# Editing a nanobody against a STAS/SEC14 domain protein

A proline in a loop near the target's N terminus lay at the heart of this site, with aromatic and aliphatic nanobody side chains gathered around it. The target was a STAS/SEC14 domain-containing protein from Rhodobacterales, and the binder was a 112-residue nanobody (VHH).

Target sequence: MLKSASIEQTPTTRPDVFAFRIHGQVTQPDMEALGAYMNEVFDRFDKVSMLLIFDGYEGSETGASSGWESIKSRVRSPAKLDRYAHLGASKATERMVGALGAMLPVEAKGFDRADEDAAWAFVGARPA

Starting nanobody: EVQLVESGGGLVQAGGSLRLSCVASGITLDDNLHAWYRQPPGNERDWVATIYGDRTFYADSVKGRFTVSRDNAKNTLYLQMNSLEPEDTATYYCWDGGHIIWGQGTLVTVSS

Folding the sequences together gives this model.
């Protein structure tokens, strides 16, 4: 399971659904670790779903918007994303993450923190 | 050197039972997430059951009929399948989430 300084995987009831809690200031090594992990996962599954949980997120280290682009550019098989969701992002973060999701051939959706159950239902799993 | 090996598949009559085993080698099974999937003939691989720690989760189609368990002393994951139906015919695969690996699969054929 992925665990880095600011990104920690939350186990789910389904092995093909991947959830990550994002907190603090996200660094370039955090983004690289997430991208590498997801590519390893894509090598094992035909389709996966992904949920980003923003909980105490303080932005990205220098080059913040380009830091999130590092994940996008490192993902070799974006067509394998079935559903992509984010939970609890600020309006500014939601716009950035949502715009990146709109460039993917996947169903992308943002959820407020109050709608956590709906976010989990959307990706088809629950926290294990 | 790291592998999962399923066994216990075979031909069984509808209403019957089978227990599948998944033996890990080169790794130690622990409290990480493990699962069973199945691939019916001509179809994609479908999720069956998950075990994480002492919690278990099941697809609706098998709930109440199948039981997933783990024996860390034997380094083995099990799937007990009861009240088998022809729709359960598939190749069954085990999954280790800690090492992100599949087993080779074991065929289960349920006849009417």
């Amino acid at each position: 399971m992925l665990k880095s300084a600011s990104i920690e995987q939350t186990p789910t009831t389904r092995p093909d659904v991947f959830a990550f809690r994002i907190h603090g200031q996200v660094t370039q090594p955090d983004m690289e670790a997430l991208g590498a992990y997801m590519n390893e996962v894509f090598d094992r599954f035909d389709k996966v779903s992904m949920l980003l949980i923003f909980d105490g997120y303080e932005g990205s280290e220098t080059g913040a918007s380009s830091g999130w682009e590092s994940i996008k550019s490192r993902v070799r098989s974006p067509a394998k994303l079935d559903r992509y969701a984010h939970l609890g992002a600020s309006k500014a973060t939601e716009r950035m993450v949502g715009a990146l999701g709109a460039m993917l051939p996947v169903e992308a959706k943002g959820f407020d923190r109050a709608d956590e159950d709906a976010a989990w239902a959307f990706v088809g799993a629950r926290p294990a | 050197e790291v592998q999962l090996v399923e066994s216990g598949g075979g031909l069984v009559q509808a209403g019957g039972s089978l227990r599948l085993s998944c033996v890990a080698s080169g790794i130690t099974l622990d409290d990480n997430l493990h699962a069973w999937y199945r691939q019916p003939p001509g179809n994609e691989r479908d999720w069956v059951a998950t075990i994480y720690g002492d919690r278990t989760f099941y697809a609706d189609s098998v709930k109440g009929r199948f039981t997933v368990s783990r024996d860390n002393a034997k380094n083995t994951l099990y799937l007990q399948m009861n009240s088998l139906e022809p729709e359960d015919t598939a190749t069954y695969y085990c999954w280790d989430g800690g090492h992100i690996i599949w087993g080779q699969g074991t065929l289960v054929t349920v006849s009417s």

All structures and binding outcomes here were computed, not measured. Numbering runs sequentially along each chain and follows no antibody scheme.

The proline, target P15, was initially contacted by binder L33, A35, Y37, W47 and W95. CDR2 reached target P11, T13 and the terminal A128, while CDR3 met the helix carrying target Y37, E40, V41 and R44. Each design was made from, and compared with, the baseline: the best sequence up to that point.

## 1. F57Y/G97Q

Binder F57, in CDR2, lay against target T13 and A128, while G97, in CDR3, had no lasting contact. Introduced into this binder, F57Y/G97Q was a predicted improvement for binding.

Y57 kept the same partners, and Q97 reached target M1. Keeping the ring while adding a side chain in CDR3 may have enlarged the interface, though neither edit was tested alone. This became the baseline.

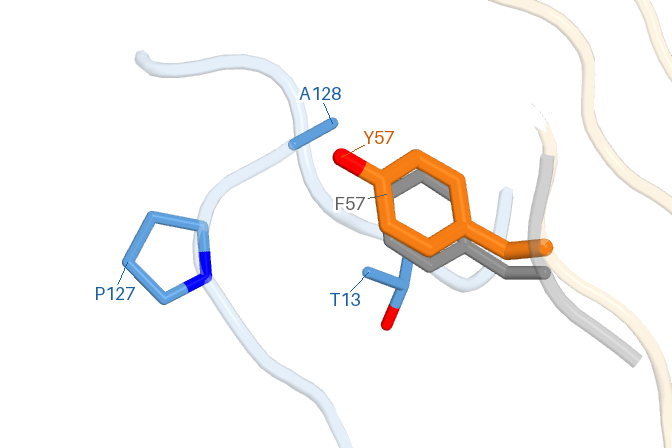
F57Y beside target T13, P127 and A128, with the old side chain gray, the new one orange and target residues blue. Here and below, any dashes link polar atoms that lie close in one sampled model; the text follows the consensus of the predictions, so the two can differ.

## 2. Y57Q/W95R

Binder Y57 rested on target T13 and A128, and W95, in CDR3, spanned target P15, R44 and F45. Against the baseline, Y57Q/W95R was predicted to be far worse.

The model found no reliable binding arrangement. Both edits removed aromatic surface, and arginine may also have been repelled by target R44. The baseline stood.

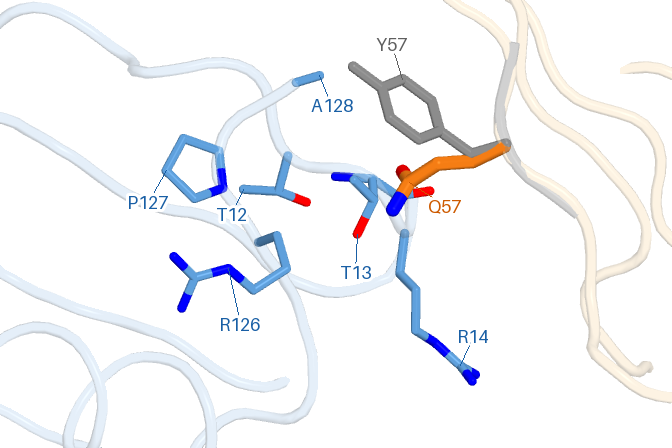
Y57Q laid onto the earlier pose, near target T13, R14 and A128.

## 3. R55K/G98N/H99R

Binder R55, in CDR2, hydrogen-bonded to the backbone of target A128. In CDR3, G98 grazed target M1 and H99 had no steady partner. R55K/G98N/H99R gave a better predicted binder.

N98 formed a hydrogen bond to the M1 backbone, K55 only brushed A128, and R99 remained unengaged. Binder W47 also lost contact with target P15. The new bond may have helped offset these losses, but the edits' shares could not be separated. All three were carried forward.

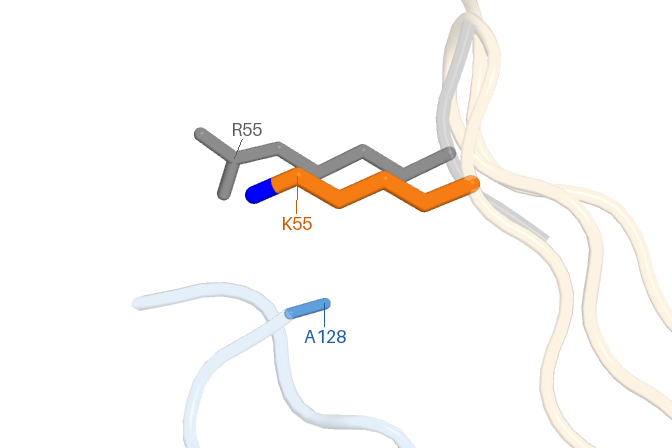
R55K beside target A128.

## 4. A35V/Y52R/I100F

Binder A35 (CDR1) touched target P15, and Y52 (CDR2) lay on target P11 and A128. I100 (CDR3) contacted target Y37, E40 and R44, with its backbone hydrogen-bonded to R44. The A35V/Y52R/I100F variant's predicted affinity appeared far lower than the baseline's.

No convincing complex emerged. Valine and phenylalanine may have crowded their sites, while arginine replaced a ring suited to stacking on proline. The edits were dropped.

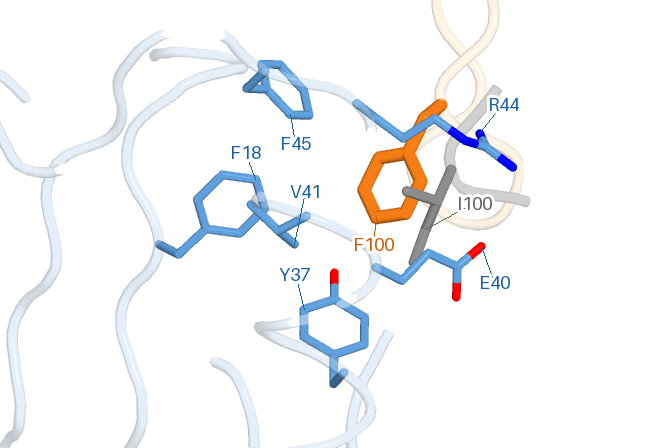
I100F among target Y37, E40, V41, R44 and F45.

## 5. K55R/Y57G

Binder K55 made glancing contact with target A128, while Y57 covered T13 and A128. In this binder, K55R/Y57G was a large predicted setback.

Neither new residue held the target, and the nanobody shifted. Binder L33 gained target M1 and P11, and the binder R45 backbone bonded to target R14. However, binder A35 left P15, and binder Y37 lost target F45 and its bond to the D16 backbone. Earlier baselines had tolerated R55, so the missing ring was the likelier cause. The baseline was retained.

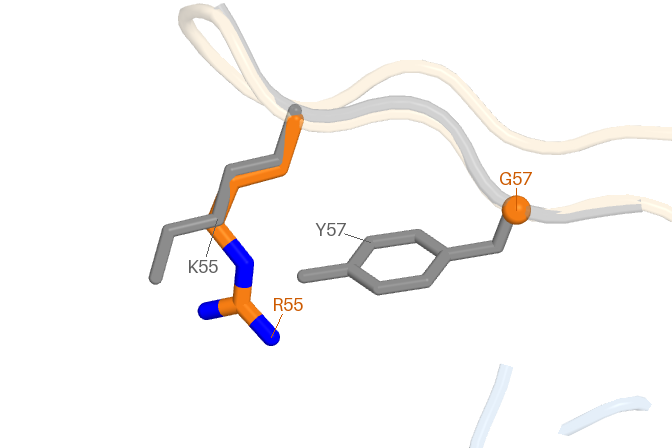
Y57G and K55R, with the old binder laid onto the new pose and no target residue near enough to draw.

## 6. Y52V/Q97Y/N98D

Binder Y52 met target P11 and A128. Q97 touched target M1, whose backbone was hydrogen-bonded to N98. Compared with the baseline, Y52V/Q97Y/N98D came out far worse in the prediction.

The binder's placement became uncertain. Valine offered less surface than tyrosine, Y97 added bulk, and aspartate lacked asparagine's hydrogen-bond donor. Any of these could have contributed, and none was kept.

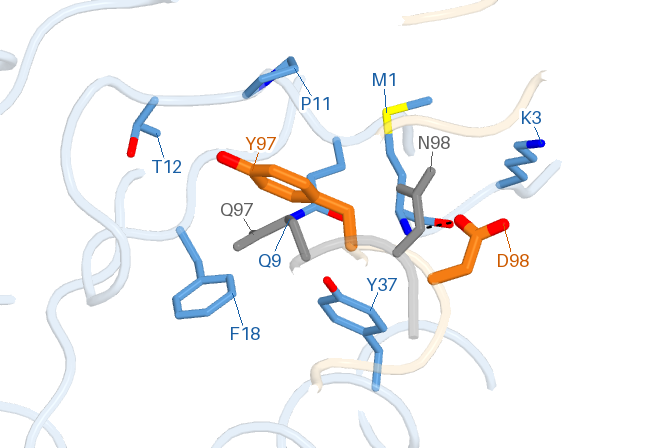
Q97Y and N98D near target M1, Q9, P11 and F18.

## 7. Y52F/Q97L

Binder Y52 again started on target P11 and A128, and Q97 on target M1. Y52F/Q97L made a much worse predicted binder.

No dependable pose was found, although both edits roughly preserved size. The tyrosine hydroxyl or the glutamine amide may have mattered, but the baseline's contacts did not explain so large a loss. The baseline remained.

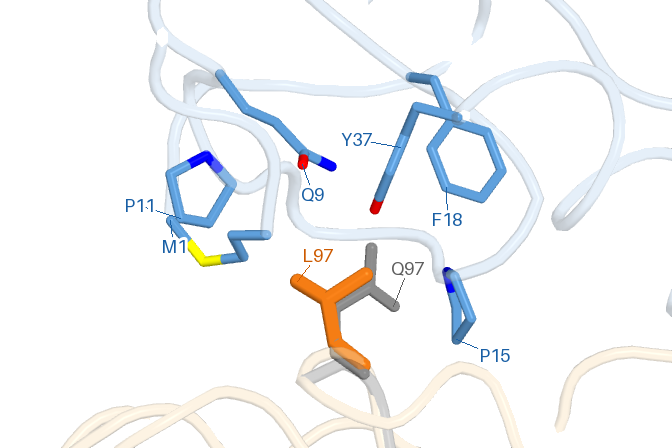
Q97L near target M1, P11, P15 and F18.

## 8. Y57S/Q97E/N98V

Binder Y57 lay over target T13 and A128, while Q97 and N98 engaged target M1. Affinity for the target, as modelled, seemed far lower with Y57S/Q97E/N98V.

The model could not settle on a complex. Serine removed the ring, as glutamine and glycine had, which may have been enough. Glutamate also added a charge, and valine could not form a side-chain hydrogen bond. The design was set aside.

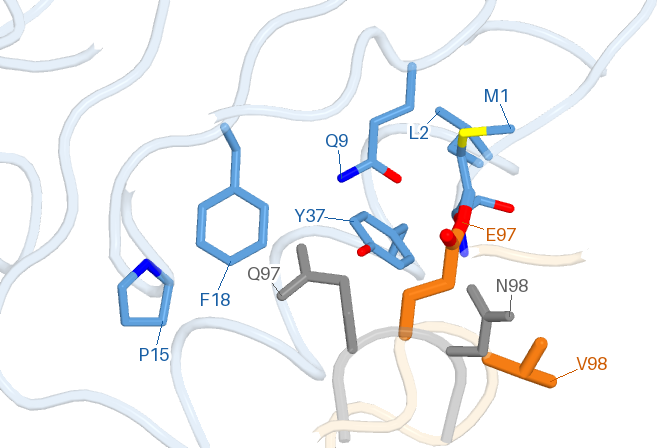
Q97E and N98V near target M1, L2, Q9 and P15.

## 9. T50E/Y52G

In CDR2, binder T50 rested on target T13 and hydrogen-bonded to its backbone, while Y52 covered P11 and A128. Introducing T50E/Y52G was a severe setback for predicted binding.

No trustworthy arrangement remained. A bond from threonine's short side chain depends on close spacing, which the longer, charged glutamate probably could not reproduce. Glycine removed the neighboring ring altogether. Neither edit was adopted.

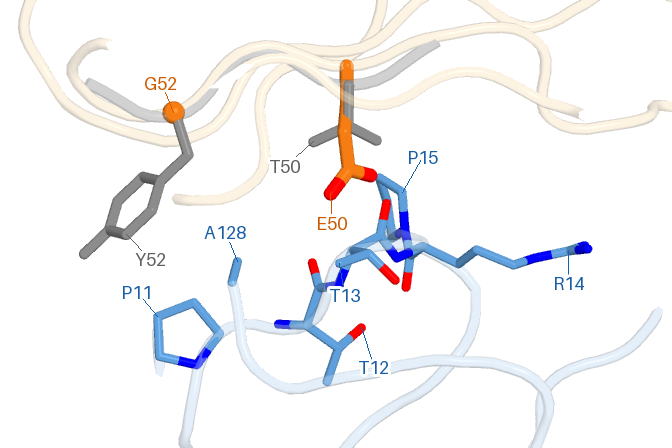
T50E and Y52G laid onto the earlier pose, beside target P11, T13 and A128.

## 10. A35S/W95Y/I100R

Binder A35 and W95 shared target P15, with W95 also reaching R44 and F45. I100 sat against the target helix. Relative to the baseline, A35S/W95Y/I100R was computed to be far worse.

Its binding mode was unresolved. Serine added polarity by the proline, tyrosine supplied a smaller ring system, and arginine brought positive charge toward target R44. These changes plausibly disrupted the central packing, and the baseline stayed.

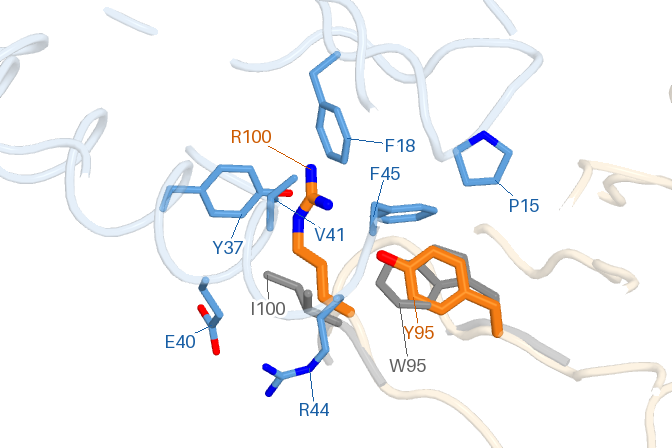
I100R and W95Y laid onto the earlier pose, near target P15, Y37, R44 and F45.

## 11. Y52L/K55M/I100N

Binder Y52 contacted target P11 and A128, K55 skimmed A128, and I100 leaned on target Y37, E40 and R44. Y52L/K55M/I100N yielded a far poorer predicted binder.

The model placed it without confidence. Leucine lacked tyrosine's flat face, and asparagine put a polar amide where a hydrocarbon had met the helix. Both seemed likelier causes than the edit at the lightly engaged K55. All three were discarded.

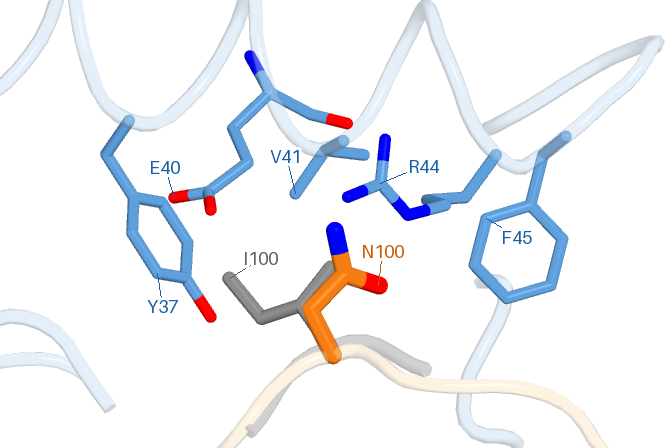
I100N laid onto the earlier pose, beside target Y37, E40, V41 and R44.

## 12. Y52V/Q97Y

This design changed binder Y52, on target P11 and A128, and Q97, on target M1, while leaving N98 intact. Seemingly, the Y52V/Q97Y variant's computed affinity was far below the baseline's.

Again no reliable complex formed. The loss in design 6 therefore had not required N98D, though the effects of shrinking position 52 and enlarging position 97 remained entangled. The baseline held.

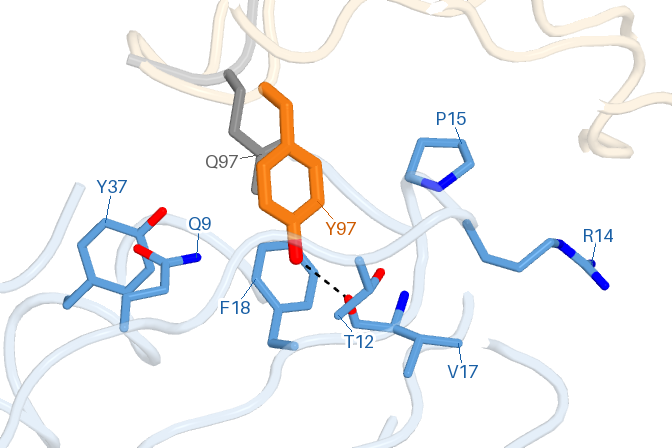
Q97Y near target Q9, P15, F18 and Y37.

## 13. L33F/Y52E

Binder L33, in CDR1, lightly touched target P11, T12, P15 and A128, while Y52 sat more firmly on P11 and A128. Placed in this binder, L33F/Y52E was a major predicted setback.

No clear pose resulted. Glutamate was probably a poor partner for nonpolar proline and alanine, and phenylalanine may have crowded the same patch. The pair was rejected.

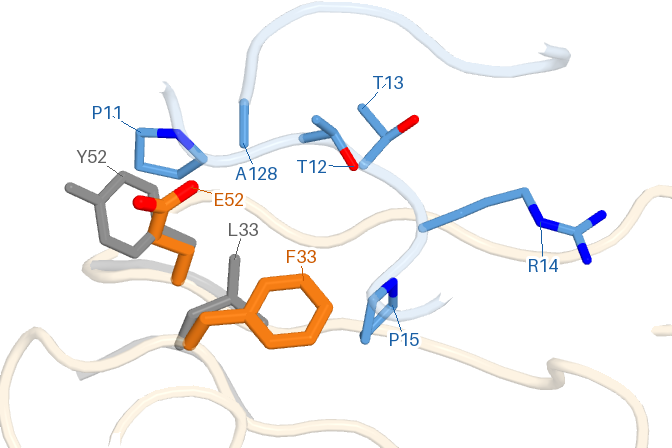
L33F and Y52E laid onto the earlier pose, near target P11, T12, P15 and A128.

## 14. Y52I/W95V

Binder Y52 lay on target P11 and A128, and W95 on target P15, R44 and F45. Set against the baseline, Y52I/W95V fared far worse in the model.

The docking was uncertain. Both replacements were hydrophobic, but their compact, branched shapes probably could not cover what the broad rings had. The baseline was unchanged.

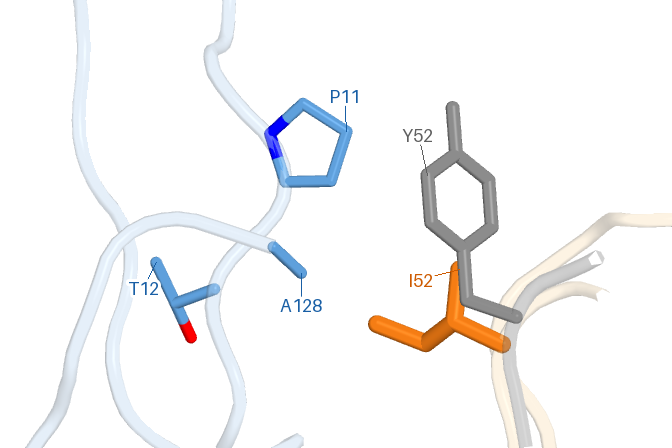
Y52I beside target P11, T12 and A128.

## 15. A35I/T50I/Y57S

Binder A35 touched target P15, T50 bonded to the target T13 backbone, and Y57 lay across T13 and A128. A35I/T50I/Y57S produced a much weaker predicted binder.

No credible placement was found. Isoleucine may have been too large at position 35 and lacked threonine's hydroxyl at position 50, while serine again removed the ring at 57. None was carried forward.

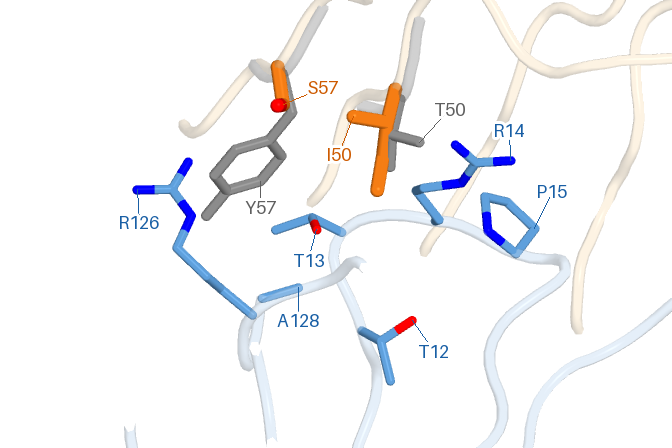
T50I and Y57S laid onto the earlier pose, near target T13, R14, P15 and A128.

## 16. D31N/I100L

Binder D31, in CDR1, had no steady target contact. I100 touched target Y37, E40 and R44, and its backbone bonded to R44. The D31N/I100L variant's predicted affinity appeared higher than the baseline's.

L100 kept target Y37 and the backbone bond, and now packed against V41 in place of E40 and R44. N31 stayed unengaged, while binder E44 came near the like-charged target D46. Leucine's more distant branch point may have suited the helix's nonpolar face, although removing D31's charge could also have helped. This became the baseline.

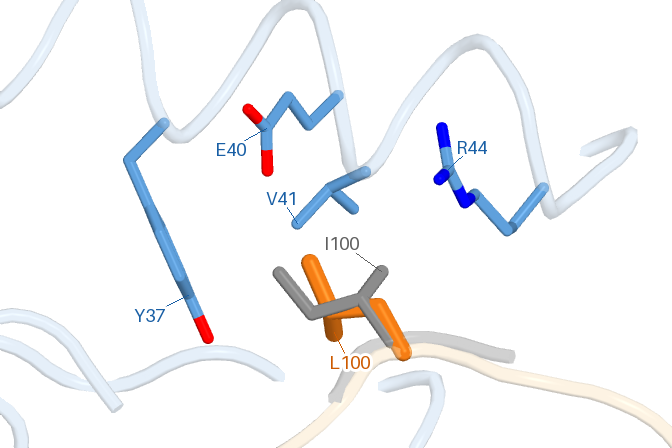
I100L beside target Y37, E40, V41 and R44.

## 17. H34L/G53D

Neither binder H34, in CDR1, nor G53, in CDR2, had a lasting target contact. Introduced together, H34L/G53D was a roughly neutral change for predicted binding.

L34 and D53 did not engage the target either, which probably explained the small effect. The baseline was kept.

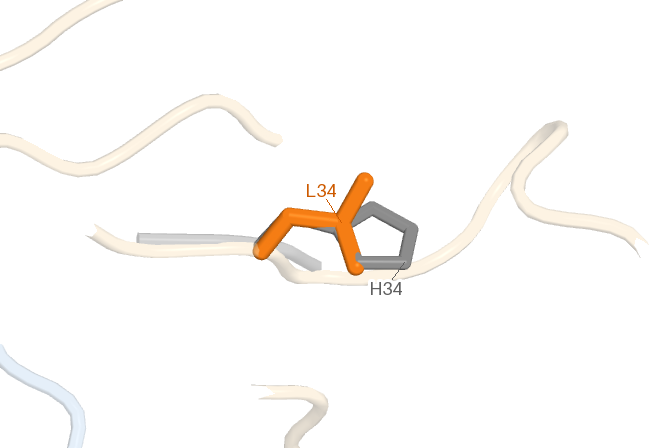
H34L, with no target residue near enough to draw.

## What the predictions favor at this site

Design 16 was the best overall and was predicted to bind far better than the start, with a confidently modelled interface. It carried D31N/R55K/F57Y/G97Q/G98N/H99R/I100L.

Final nanobody: EVQLVESGGGLVQAGGSLRLSCVASGITLDNNLHAWYRQPPGNERDWVATIYGDKTYYADSVKGRFTVSRDNAKNTLYLQMNSLEPEDTATYYCWDQNRLIWGQGTLVTVSS

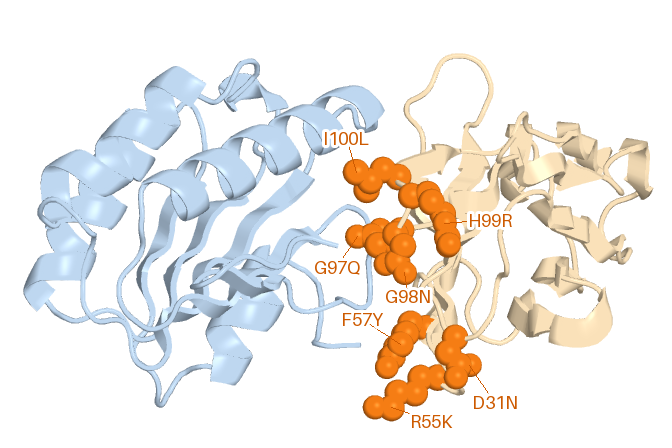
The final complex, with the target pale blue, the binder pale orange and side chains that differ from the start as orange spheres.

The predictions favored nonpolar packing around target P15, supplied by binder L33, a small A35, the Y37 ring and a broad W95. Hydrogen bonds to the target backbone framed this patch: binder T50 to T13, binder Y37 to D16, and W102 to R44. Binder W47 lay against target R14, while binder Y37, W95 and W102 shared target F45.

In CDR2, the models favored tyrosine at 52, over target P11 and A128, and an aromatic ring at 57, over T13 and A128. Against the helix, they favored a branched aliphatic residue at 100, with leucine in the best design. Neutral amides at 97 and 98 accompanied gains, but their contacts were less settled: in the final model Q97 lay on target P15, and neither held M1.

The predictions argued against replacing Y52 or W95, removing the ring at 57, altering A35 or T50, or putting aromatic, charged or polar residues at 100. Because edits always came in groups, these remain inferences about individual positions. Conservative edits around an intact aromatic core fared best in the models.